The binder, an antibody Fv, covers a patch of helix and loop where the two ends of the target sequence come together, a surface rich in both acidic and basic side chains. The target is a transporter from the Patescibacteria group, or possibly one domain of it.

Target sequence: MTGQTNLFEVLKSLQVSCDGVEYGFASVKEYQSNSDDRILGTFKENEGLTIIASKEYFETNNIQYEGPYAKLTIEVHTSLELVGLTAVLARKLADNQISANVVAGYYHDHIFVQYAVRQKAVEAIENLKEVQIK

Starting design: VH: QVQLQQPGTELVKPGASVKLSCKASGYTFTEYFMHWVKQRPGQGLEWIGHIYPDDGDTNYNEKFKRMATLTVDKSSSTAYMQLSSLTSEDSAVYYCARTEIGGGILDWYWGQGTSVTVSS VL: EIQMTQTTSSLSASLGDRVTISCRASQDIKGAVNWYQQKPDGTVKLLIYYANKLQSGVPSRFSGSGSGTDYSLTISNLEQEDIATYFCQQDKSMPRTFGGGTKLEIK

Structure prediction before any mutation:
């Protein structure tokens, strides 16, 4: 399949970045439009509004949050057409005992991991660049 | 302040082993890979390997795998590199270096280096 | 493993000059190159990461460029403190490898 070949080539050029910011996830009952740059995104759920934002945002606004998390960005490619990239990334992290929360952006996939393991996670993902072609 | 303290010099005889230390301070030791780099005069820099202090996981340059062993002591925030079966070609400055996070984005904080001299 | 080549082992230039130091990888490294400065006292400092991104606290007279296999470090408006040896390093694949270095001297 063409998708399998494209995946292999994407993995060989894989670039992962982390901005070093501590992020968190929260659920709030009241939606309030906010243009604060520290908010990455929101997602409506039946239980409330999920907010993904920096730790600083939550602490400044006295909002309880789960975290801290690091945000890993897959720089080379966000693919709505690319088969299997998210599965490979999540499996690699799972093999390293790292829980992953994947957010597929328009341009890039982003992966949230516990902040303390951010460097291990980046190394694990980048080791995918050395996958053998057989 | 990130600091990596290394002893300044080590004198060793050919065929002997040496254990180099790198004491870290100013950051959470377990969260960052520790790297070791060799520099001989006129030879440039050679990456020896790295260790993840939290779990002791290591990765080595194959060139050094048979002579270098990386360990850590988490309680003292100290990384170690043991070099064995030394020859005069192993006389060099050996650096420890901590990487900053963010794949593709590396900020290496370097120790001052330990000068190892192998002579009879 | 990926070989990194700096064909120029030393350069002499005058204060205020613009110098360019080149580095070639043995295969496409997709911009995964860092540039380091080693001062005469042995102190090593990261200048540029990911080919063209300036490290925090590094003067803007340093810049990086390149793609594929060919990369360069440019120092504009050369200053006395820039006397050092400059190394490129690839972070594309293991083992991480360095160029042989380019020693910069001021006339």
């Amino acid at each position: 399949m063409t998708g399998q070949t494209n995946l292999f080539e994407v993995l060989k050029s894989l670039q992962v970045s982390c901005d070093g910011v501590e992020y968190g996830f929260a659920s709030v009952k009241e939606y309030q439009s906010n243009s604060d740059d520290r908010i990455l995104g929101t997602f409506k759920e039946n239980e409330g509004l999920t907010i993904i934002a920096s730790k600083e945002y939550f602490e400044t606004n006295n909002i309880q949050y789960e975290g801290p998390y690091a945000k890993l960005t897959i720089e080379v490619h966000t693919s709505l057409e690319l088969v299997g990239l998210t599965a490979v990334l999540a499996r690699k992290l799972a093999d390293n005992q790292i829980s992953a929360n994947v957010v597929a952006g328009y341009y890039h996939d982003h992966i949230f991991v516990q902040y303390a393991v951010r460097q291990k996670a980046v190394e694990a993902i980048e080791n995918l660049k050395e996958v053998q072609i057989k | 302040q990130v600091q990596l303290q290394q002893p300044g010099t080590e004198l060793v005889k050919p065929g002997a082993s040496v254990k180099l230390s790198c004491k870290a301070s100013g950051y959470t030791f377990t969260e960052y890979f520790m790297h070791w780099v060799k520099q001989r005069p006129g030879q440039g820099l050679e990456w020896i390997g790295h260790i993840y202090p939290d779990d002791g996981d290591t990765n080595y340059n194959e060139k050094f795998k048979r002579m270098a062993t990386l360990t850590v002591d988490k309680s003292s925030s100290t990384a170690y590199m043991q070099l064995s079966s030394l020859t005069s070609e192993d006389s060099a400055v050996y650096y420890c270096a901590r990487t900053e996070i963010g794949g593709g984005i590396l900020d290496w904080y370097w120790g001052q280096g330990t000068s190892v001299t192998v002579s009879s | 493993e990926i070989q990194m080549t700096q064909t120029t082992s030393s350069l002499s230039a005058s204060l205020g000059d613009r110098v360019t130091i080149s580095c070639r990888a043995s295969q496409d490294i997709k911009g995964a190159v860092n540039w380091y400065q080693q001062k005469p006292d042995g102190t090593v400092k990261l200048l540029i990461y990911y080919a063209n991104k300036l490290q925090s606290g590094v003067p803007s007279r340093f810049s990086g460029s390149g793609s594929g296999t060919d990369y360069s470090l440019t120092i504009s408006n050369l200053e006395q403190e820039d006397i050092a040896t400059y190394f490129c390093q690839q972070d594309k694949s293991m083992p991480r490898t360095f160029g042989g270095g380019t020693k910069l001297e001021i006339k």

All structures and binding outcomes here come from computation, not from the bench. Residues are numbered sequentially along each chain, without an antibody numbering scheme. Binder residues are marked heavy or light, and unmarked residues belong to the target. Each candidate is made from the best design so far and compared with it.

## Candidate 1

Q: Is heavy p.Glu100Pro likely to hurt the interaction?

A: Yes, it is predicted to hurt badly. Heavy Glu100, in CDR-H3, only grazes Gln119, yet the variant has no reliable pose. So small a contact explains little; proline may distort the loop.

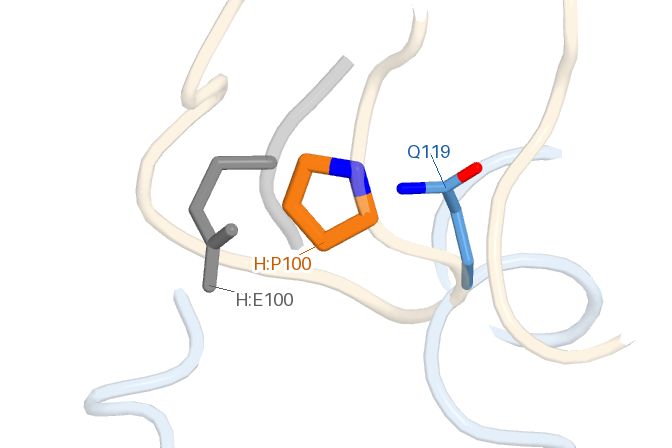
Heavy p.Glu100Pro on the earlier pose near Gln119, with the old side chain gray, the new one orange and target residues blue. Dashes in these pictures mark polar contacts in a single prediction; the description keeps to bonds found in a majority of the models.

## Candidate 2

Q: Is the predicted effect of heavy p.Gly104Asp on affinity positive, negative or null?

A: Roughly null. Neither glycine nor aspartate makes steady contact from this CDR-H3 position. Backbone hydrogen bonds to Gln119 shift from heavy Phe33 and Thr99 to heavy Ile101. The starting design stays.

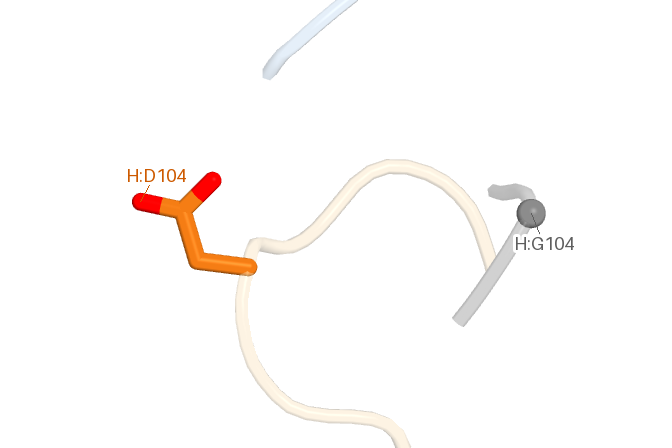
Heavy p.Gly104Asp, with no target residue close enough to draw.

## Candidate 3

Q: What's heavy p.Ile101Arg likely to do to binding?

A: It is predicted to enhance it greatly. The CDR-H3 isoleucine rests against Cys18, Arg118 and Gln119. Arginine instead lies along Val122, Glu123 and Glu126, forms salt bridges with both glutamates and makes a backbone hydrogen bond to Gln119. Heavy Tyr52 also gains packing on Val117 and Gln119.

A long, positive side chain seems to suit these acids, one helical turn apart, well enough to outweigh the nearby charge of Lys129 and the loss of Gln119 contacts from heavy Phe33 and Thr99. This becomes the best design so far.

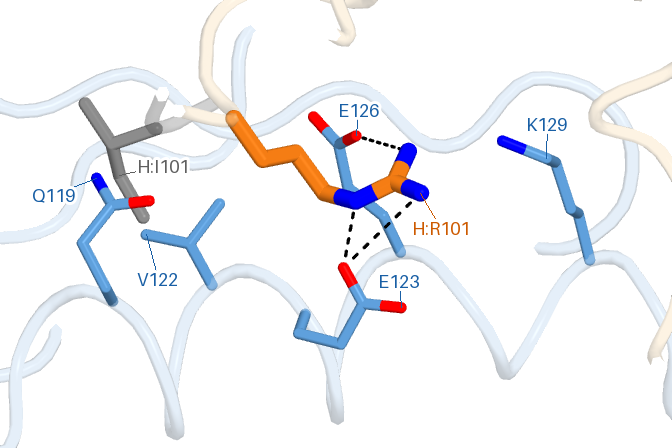
Heavy p.Ile101Arg with Gln119, Val122, Glu123, Glu126 and Lys129.

## Candidate 4

Q: Are heavy p.Tyr52Asp and p.Asp55Gly together likely to hurt the interaction?

A: Yes, severely, in the prediction. In CDR-H2, heavy Tyr52 hydrogen-bonds to the Ala116 backbone and packs against Val117, Gln119 and Lys120, while heavy Asp55 pairs with the charge of Lys120. Without the ring and that salt bridge, no dependable pose emerges. Either loss could be responsible.

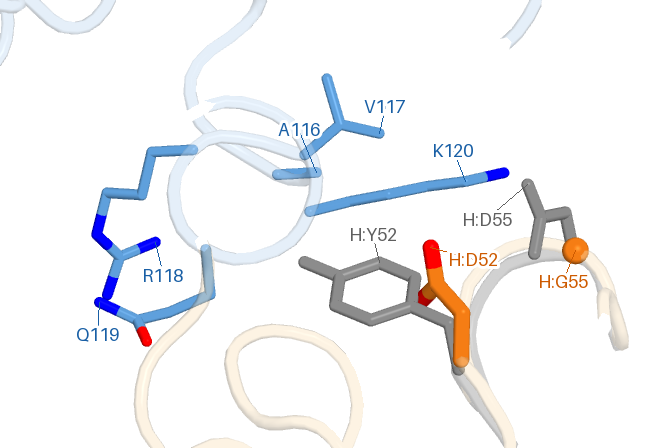
Heavy p.Tyr52Asp and p.Asp55Gly on the earlier pose, beside Ala116 through Lys120.

## Candidate 5

Q: Is the computed effect of light p.Ser93Thr positive, negative or null?

A: About null. Serine and threonine both sit against Glu130 from CDR-L3, so the extra methyl group seems to fit without adding anything. Serine stays.

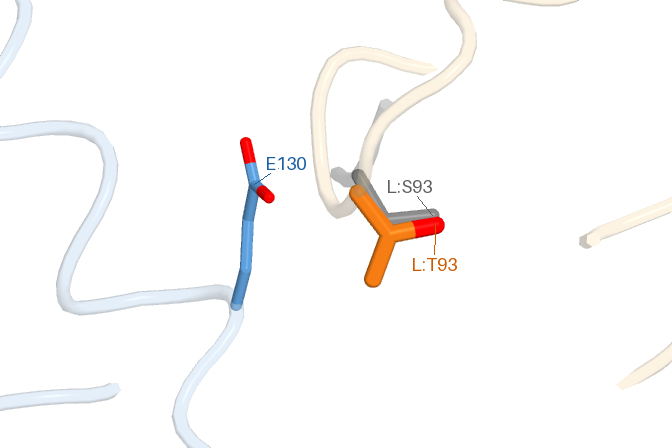
Light p.Ser93Thr beside Glu130.

## Candidate 6

Q: What are heavy p.Gly104Ala and light p.Tyr50Pro likely to do to binding?

A: The prediction is that they diminish it. In the best design so far, heavy Gly104 has a backbone hydrogen bond to Glu126, which alanine keeps. Light Tyr50, in CDR-L2, brushes Ser13 and Gln15, and proline settles against Gln15. But the pose shifts: heavy Tyr52 loses its packing on Val117 and Gln119, and heavy Arg101 leaves Val122. That may be the cost, though neither change can be singled out.

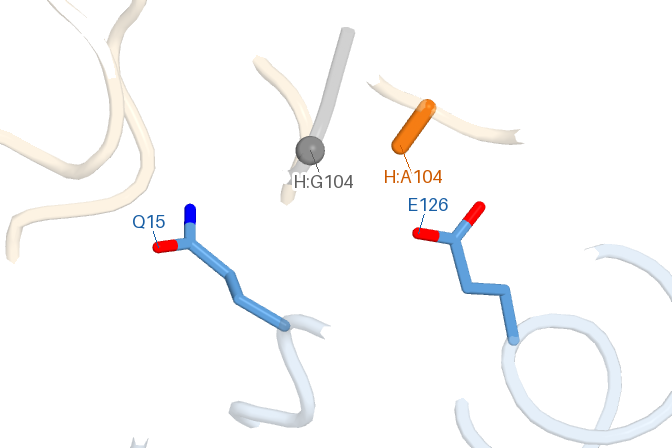
Heavy p.Gly104Ala, with Gln15 and Glu126 drawn.

## Candidate 7

Q: Could you tell me whether heavy p.Glu31Asp is likely to hurt the interaction?

A: Yes, the expected harm is large. Heavy Glu31, in CDR-H1, leans on Ala116 and forms a salt bridge with Arg118. Aspartate keeps the charge but yields no trustworthy pose, perhaps because it is one carbon too short to serve both partners.

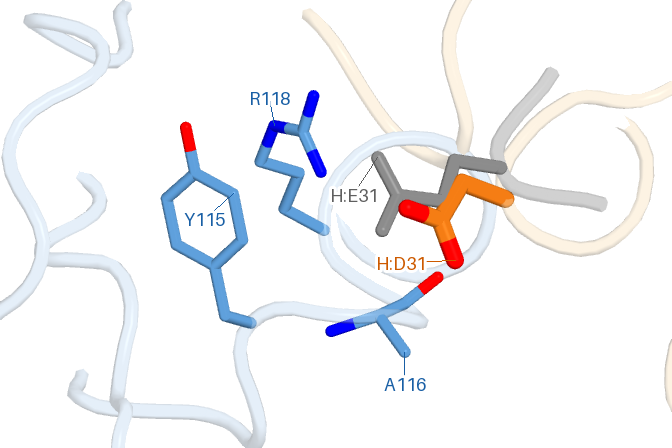
Heavy p.Glu31Asp on the earlier pose, near Tyr115, Ala116 and Arg118.

## Candidate 8

Q: Is the modelled effect of heavy p.Glu31Leu positive, negative or null?

A: Strongly negative. Leucine could in principle cover Ala116, but it has no charge to offer Arg118, and the complex cannot be placed with confidence. Hydrophobic bulk appears to be no substitute for glutamate.

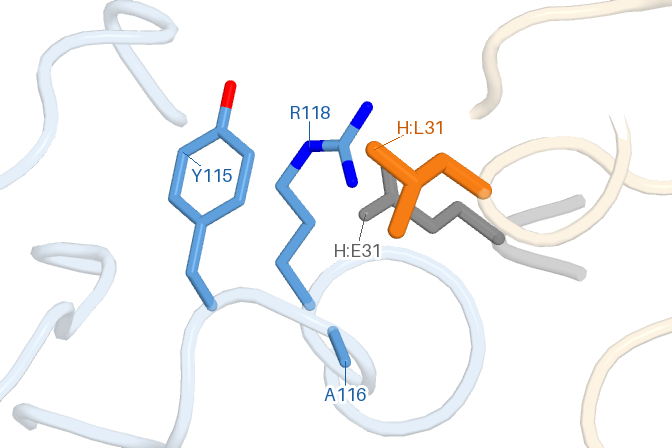
Heavy p.Glu31Leu near Tyr115, Ala116 and Arg118.

## Candidate 9

Q: What's heavy p.Gly104Gln likely to do to binding?

A: It is expected to diminish it. Glycine's backbone hydrogen bond to Glu126 disappears, and glutamine merely skims Cys18. Heavy Tyr52 again loses packing on Val117 and Gln119, and heavy Asp57 on Lys120. A side chain here may unsettle the loop now that it engages Glu126; aspartate was tolerated before that contact existed.

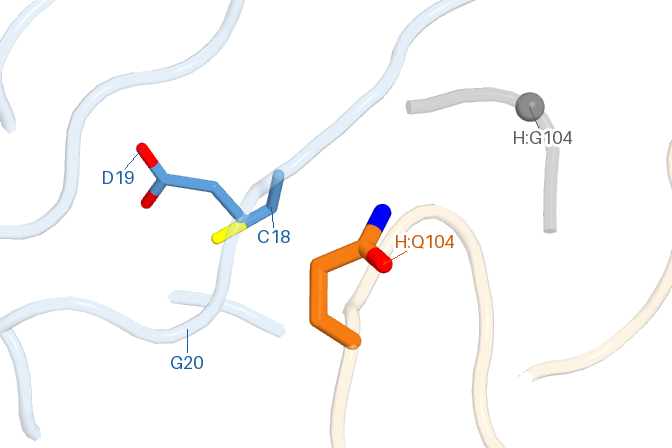
Heavy p.Gly104Gln near Cys18, Asp19 and Gly20.

## Candidate 10

Q: Is heavy p.Glu31Asn likely to hurt the interaction?

A: Yes, a steep loss is predicted. Asparagine is shorter than glutamate and neutral, so it cannot form the Arg118 salt bridge, and the pose is uncertain. Taken with aspartate and leucine, this suggests the position needs both reach and negative charge.

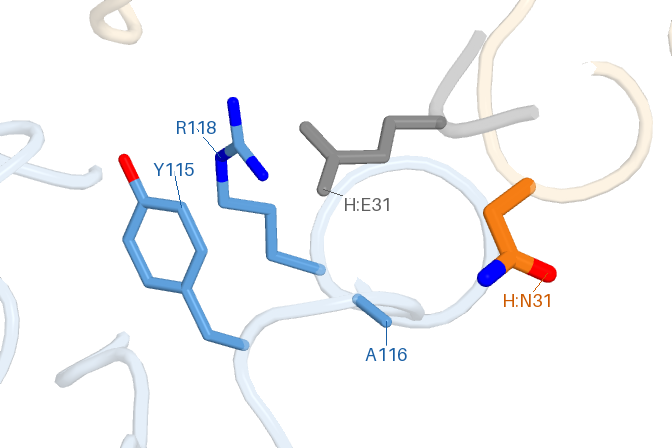
Heavy p.Glu31Asn near Tyr115, Ala116 and Arg118.

## Candidate 11

Q: Is the predicted effect of heavy p.Tyr52Lys positive, negative or null?

A: Sharply negative. No credible pose remains. Lysine lacks the flat ring that spans Val117, Gln119 and Lys120, and the hydroxyl available to the Ala116 backbone. It may also repel Lys120, but losing tyrosine is what this candidate shares with the earlier aspartate variant.

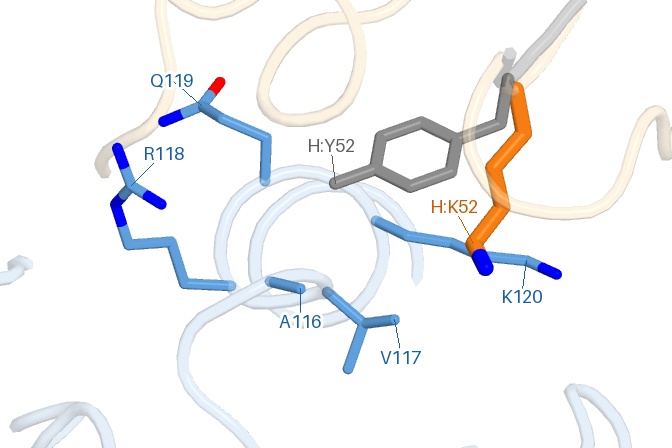
Heavy p.Tyr52Lys on the earlier pose, beside Ala116 through Lys120.

## Candidate 12

Q: What are heavy p.Phe33Met and p.Asp54Glu likely to do to binding?

A: They are predicted to diminish it greatly. Heavy Phe33, in CDR-H1, lies against Lys120 and Glu123, while heavy Asp54, in CDR-H2, hardly reaches Ala116 and Val117. The variant has no convincing pose. Trading a rigid ring for flexible methionine is a plausible cause, but the changes are not tested separately.

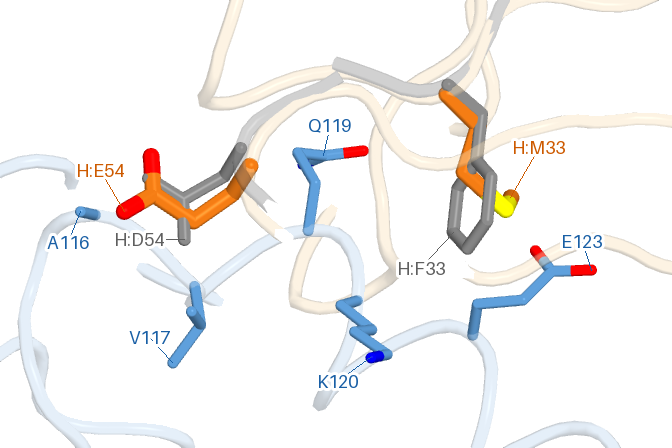
Heavy p.Phe33Met and p.Asp54Glu on the earlier pose, with Ala116, Val117, Lys120 and Glu123.

## Candidate 13

Q: Are heavy p.Asp54His and light p.Ala32Ser likely to hurt the interaction?

A: No, they are predicted to help. Histidine packs against Ala116 and Val117, which aspartate only grazes, and a ring plausibly suits these nonpolar residues better than a carboxylate does. In CDR-L1, serine just reaches Lys129, where alanine has no steady contact. Heavy Glu31 also adds packing on Arg118. The credit belongs to the pair, and both are carried into the new best design so far.

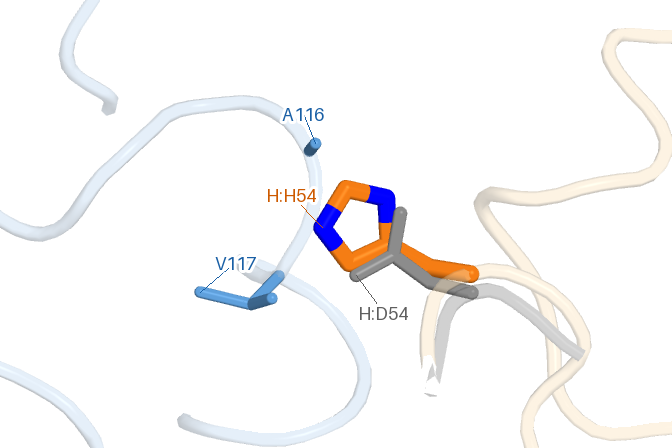
Heavy p.Asp54His beside Ala116 and Val117.

## Candidate 14

Q: Is the computed effect of heavy p.Gly103Phe with p.Gly104His positive, negative or null?

A: Negative, by a wide margin. Both glycines hydrogen-bond to Glu126 through their backbones, and heavy Gly103 also bonds to the backbone of Val16. With two rings added, no reliable pose is found. They probably crowd a loop that must lie close to the target, though their separate effects are unknown.

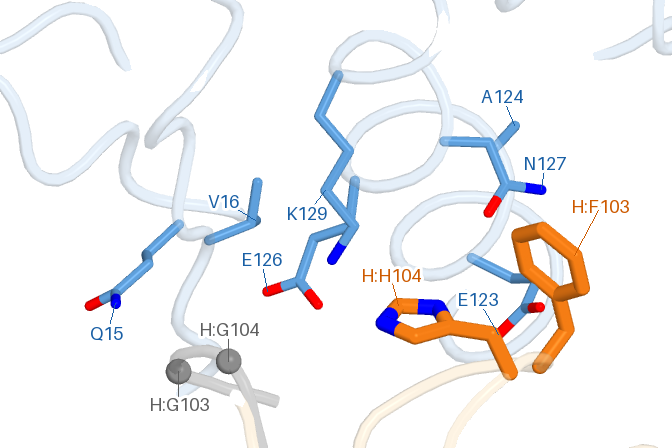
Heavy p.Gly103Phe and p.Gly104His on the earlier pose, with Gln15, Val16, Glu123, Glu126 and Lys129.

## Candidate 15

Q: What are heavy p.Glu100Met and light p.Lys92Arg likely to do to binding?

A: A large drop is predicted. Heavy Glu100 has only its faint contact with Gln119, whereas light Lys92, in CDR-L3, packs against Lys129 and hydrogen-bonds to its backbone. The variant's pose is unresolved. Arginine may fit poorly, or the glutamate may support its own loop, as the proline result also allows. The contacts do not settle it.

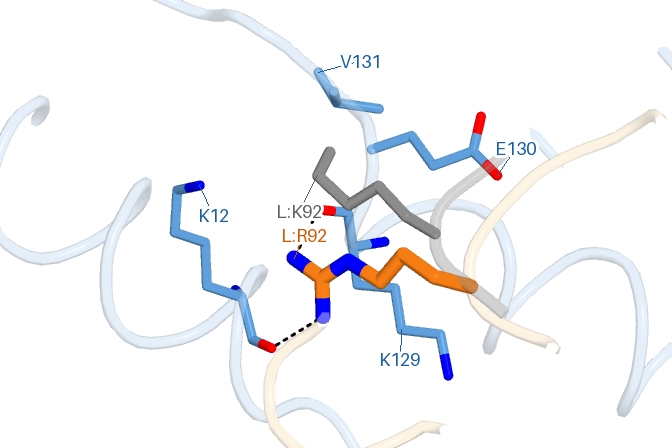
Light p.Lys92Arg near Lys12, Lys129, Glu130 and Val131.

## What the target wants

The best design overall is candidate 13, carrying heavy p.Ile101Arg, heavy p.Asp54His and light p.Ala32Ser. It has a confidently modelled interface and is predicted to bind far better than the start.

Final design: VH: QVQLQQPGTELVKPGASVKLSCKASGYTFTEYFMHWVKQRPGQGLEWIGHIYPHDGDTNYNEKFKRMATLTVDKSSSTAYMQLSSLTSEDSAVYYCARTERGGGILDWYWGQGTSVTVSS VL: EIQMTQTTSSLSASLGDRVTISCRASQDIKGSVNWYQQKPDGTVKLLIYYANKLQSGVPSRFSGSGSGTDYSLTISNLEQEDIATYFCQQDKSMPRTFGGGTKLEIK

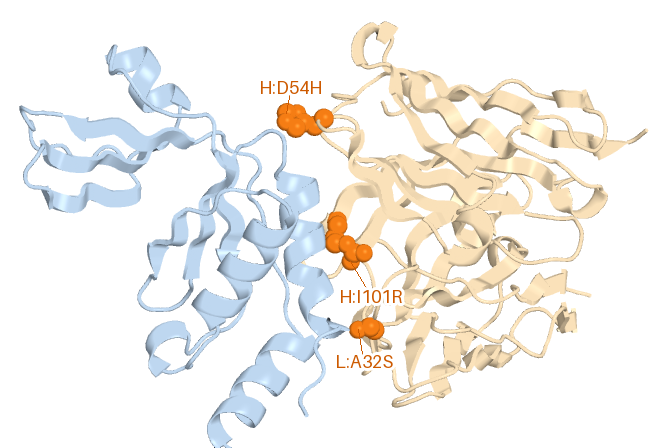
The final complex, with the target pale blue, the binder pale orange and the changed side chains as orange spheres.

The predictions favor matching charges along the target's helix. Arginine at heavy 101 meets Glu123 and Glu126, and glutamate at heavy 31 meets Arg118. Heavy Asp55 and Asp57 pair with Lys120, light Asp91 with Lys129, and light Arg96 with Glu123 and Glu130, though these are not tested individually.

They also favor rings over the stretch from Ala116 to Glu123: tyrosine at heavy 52 and, on evidence from paired changes only, phenylalanine at heavy 33 and histidine at heavy 54, the latter alongside light Ser32. Glycines at heavy 103 and 104 appear to let the backbone approach Val16 and Glu126, while light 93 accepts serine or threonine.

The predictions argue against shortening or neutralizing heavy Glu31, swapping heavy Tyr52 for a charged residue, placing proline at heavy 100, and adding bulk to the glycines once they engage Glu126.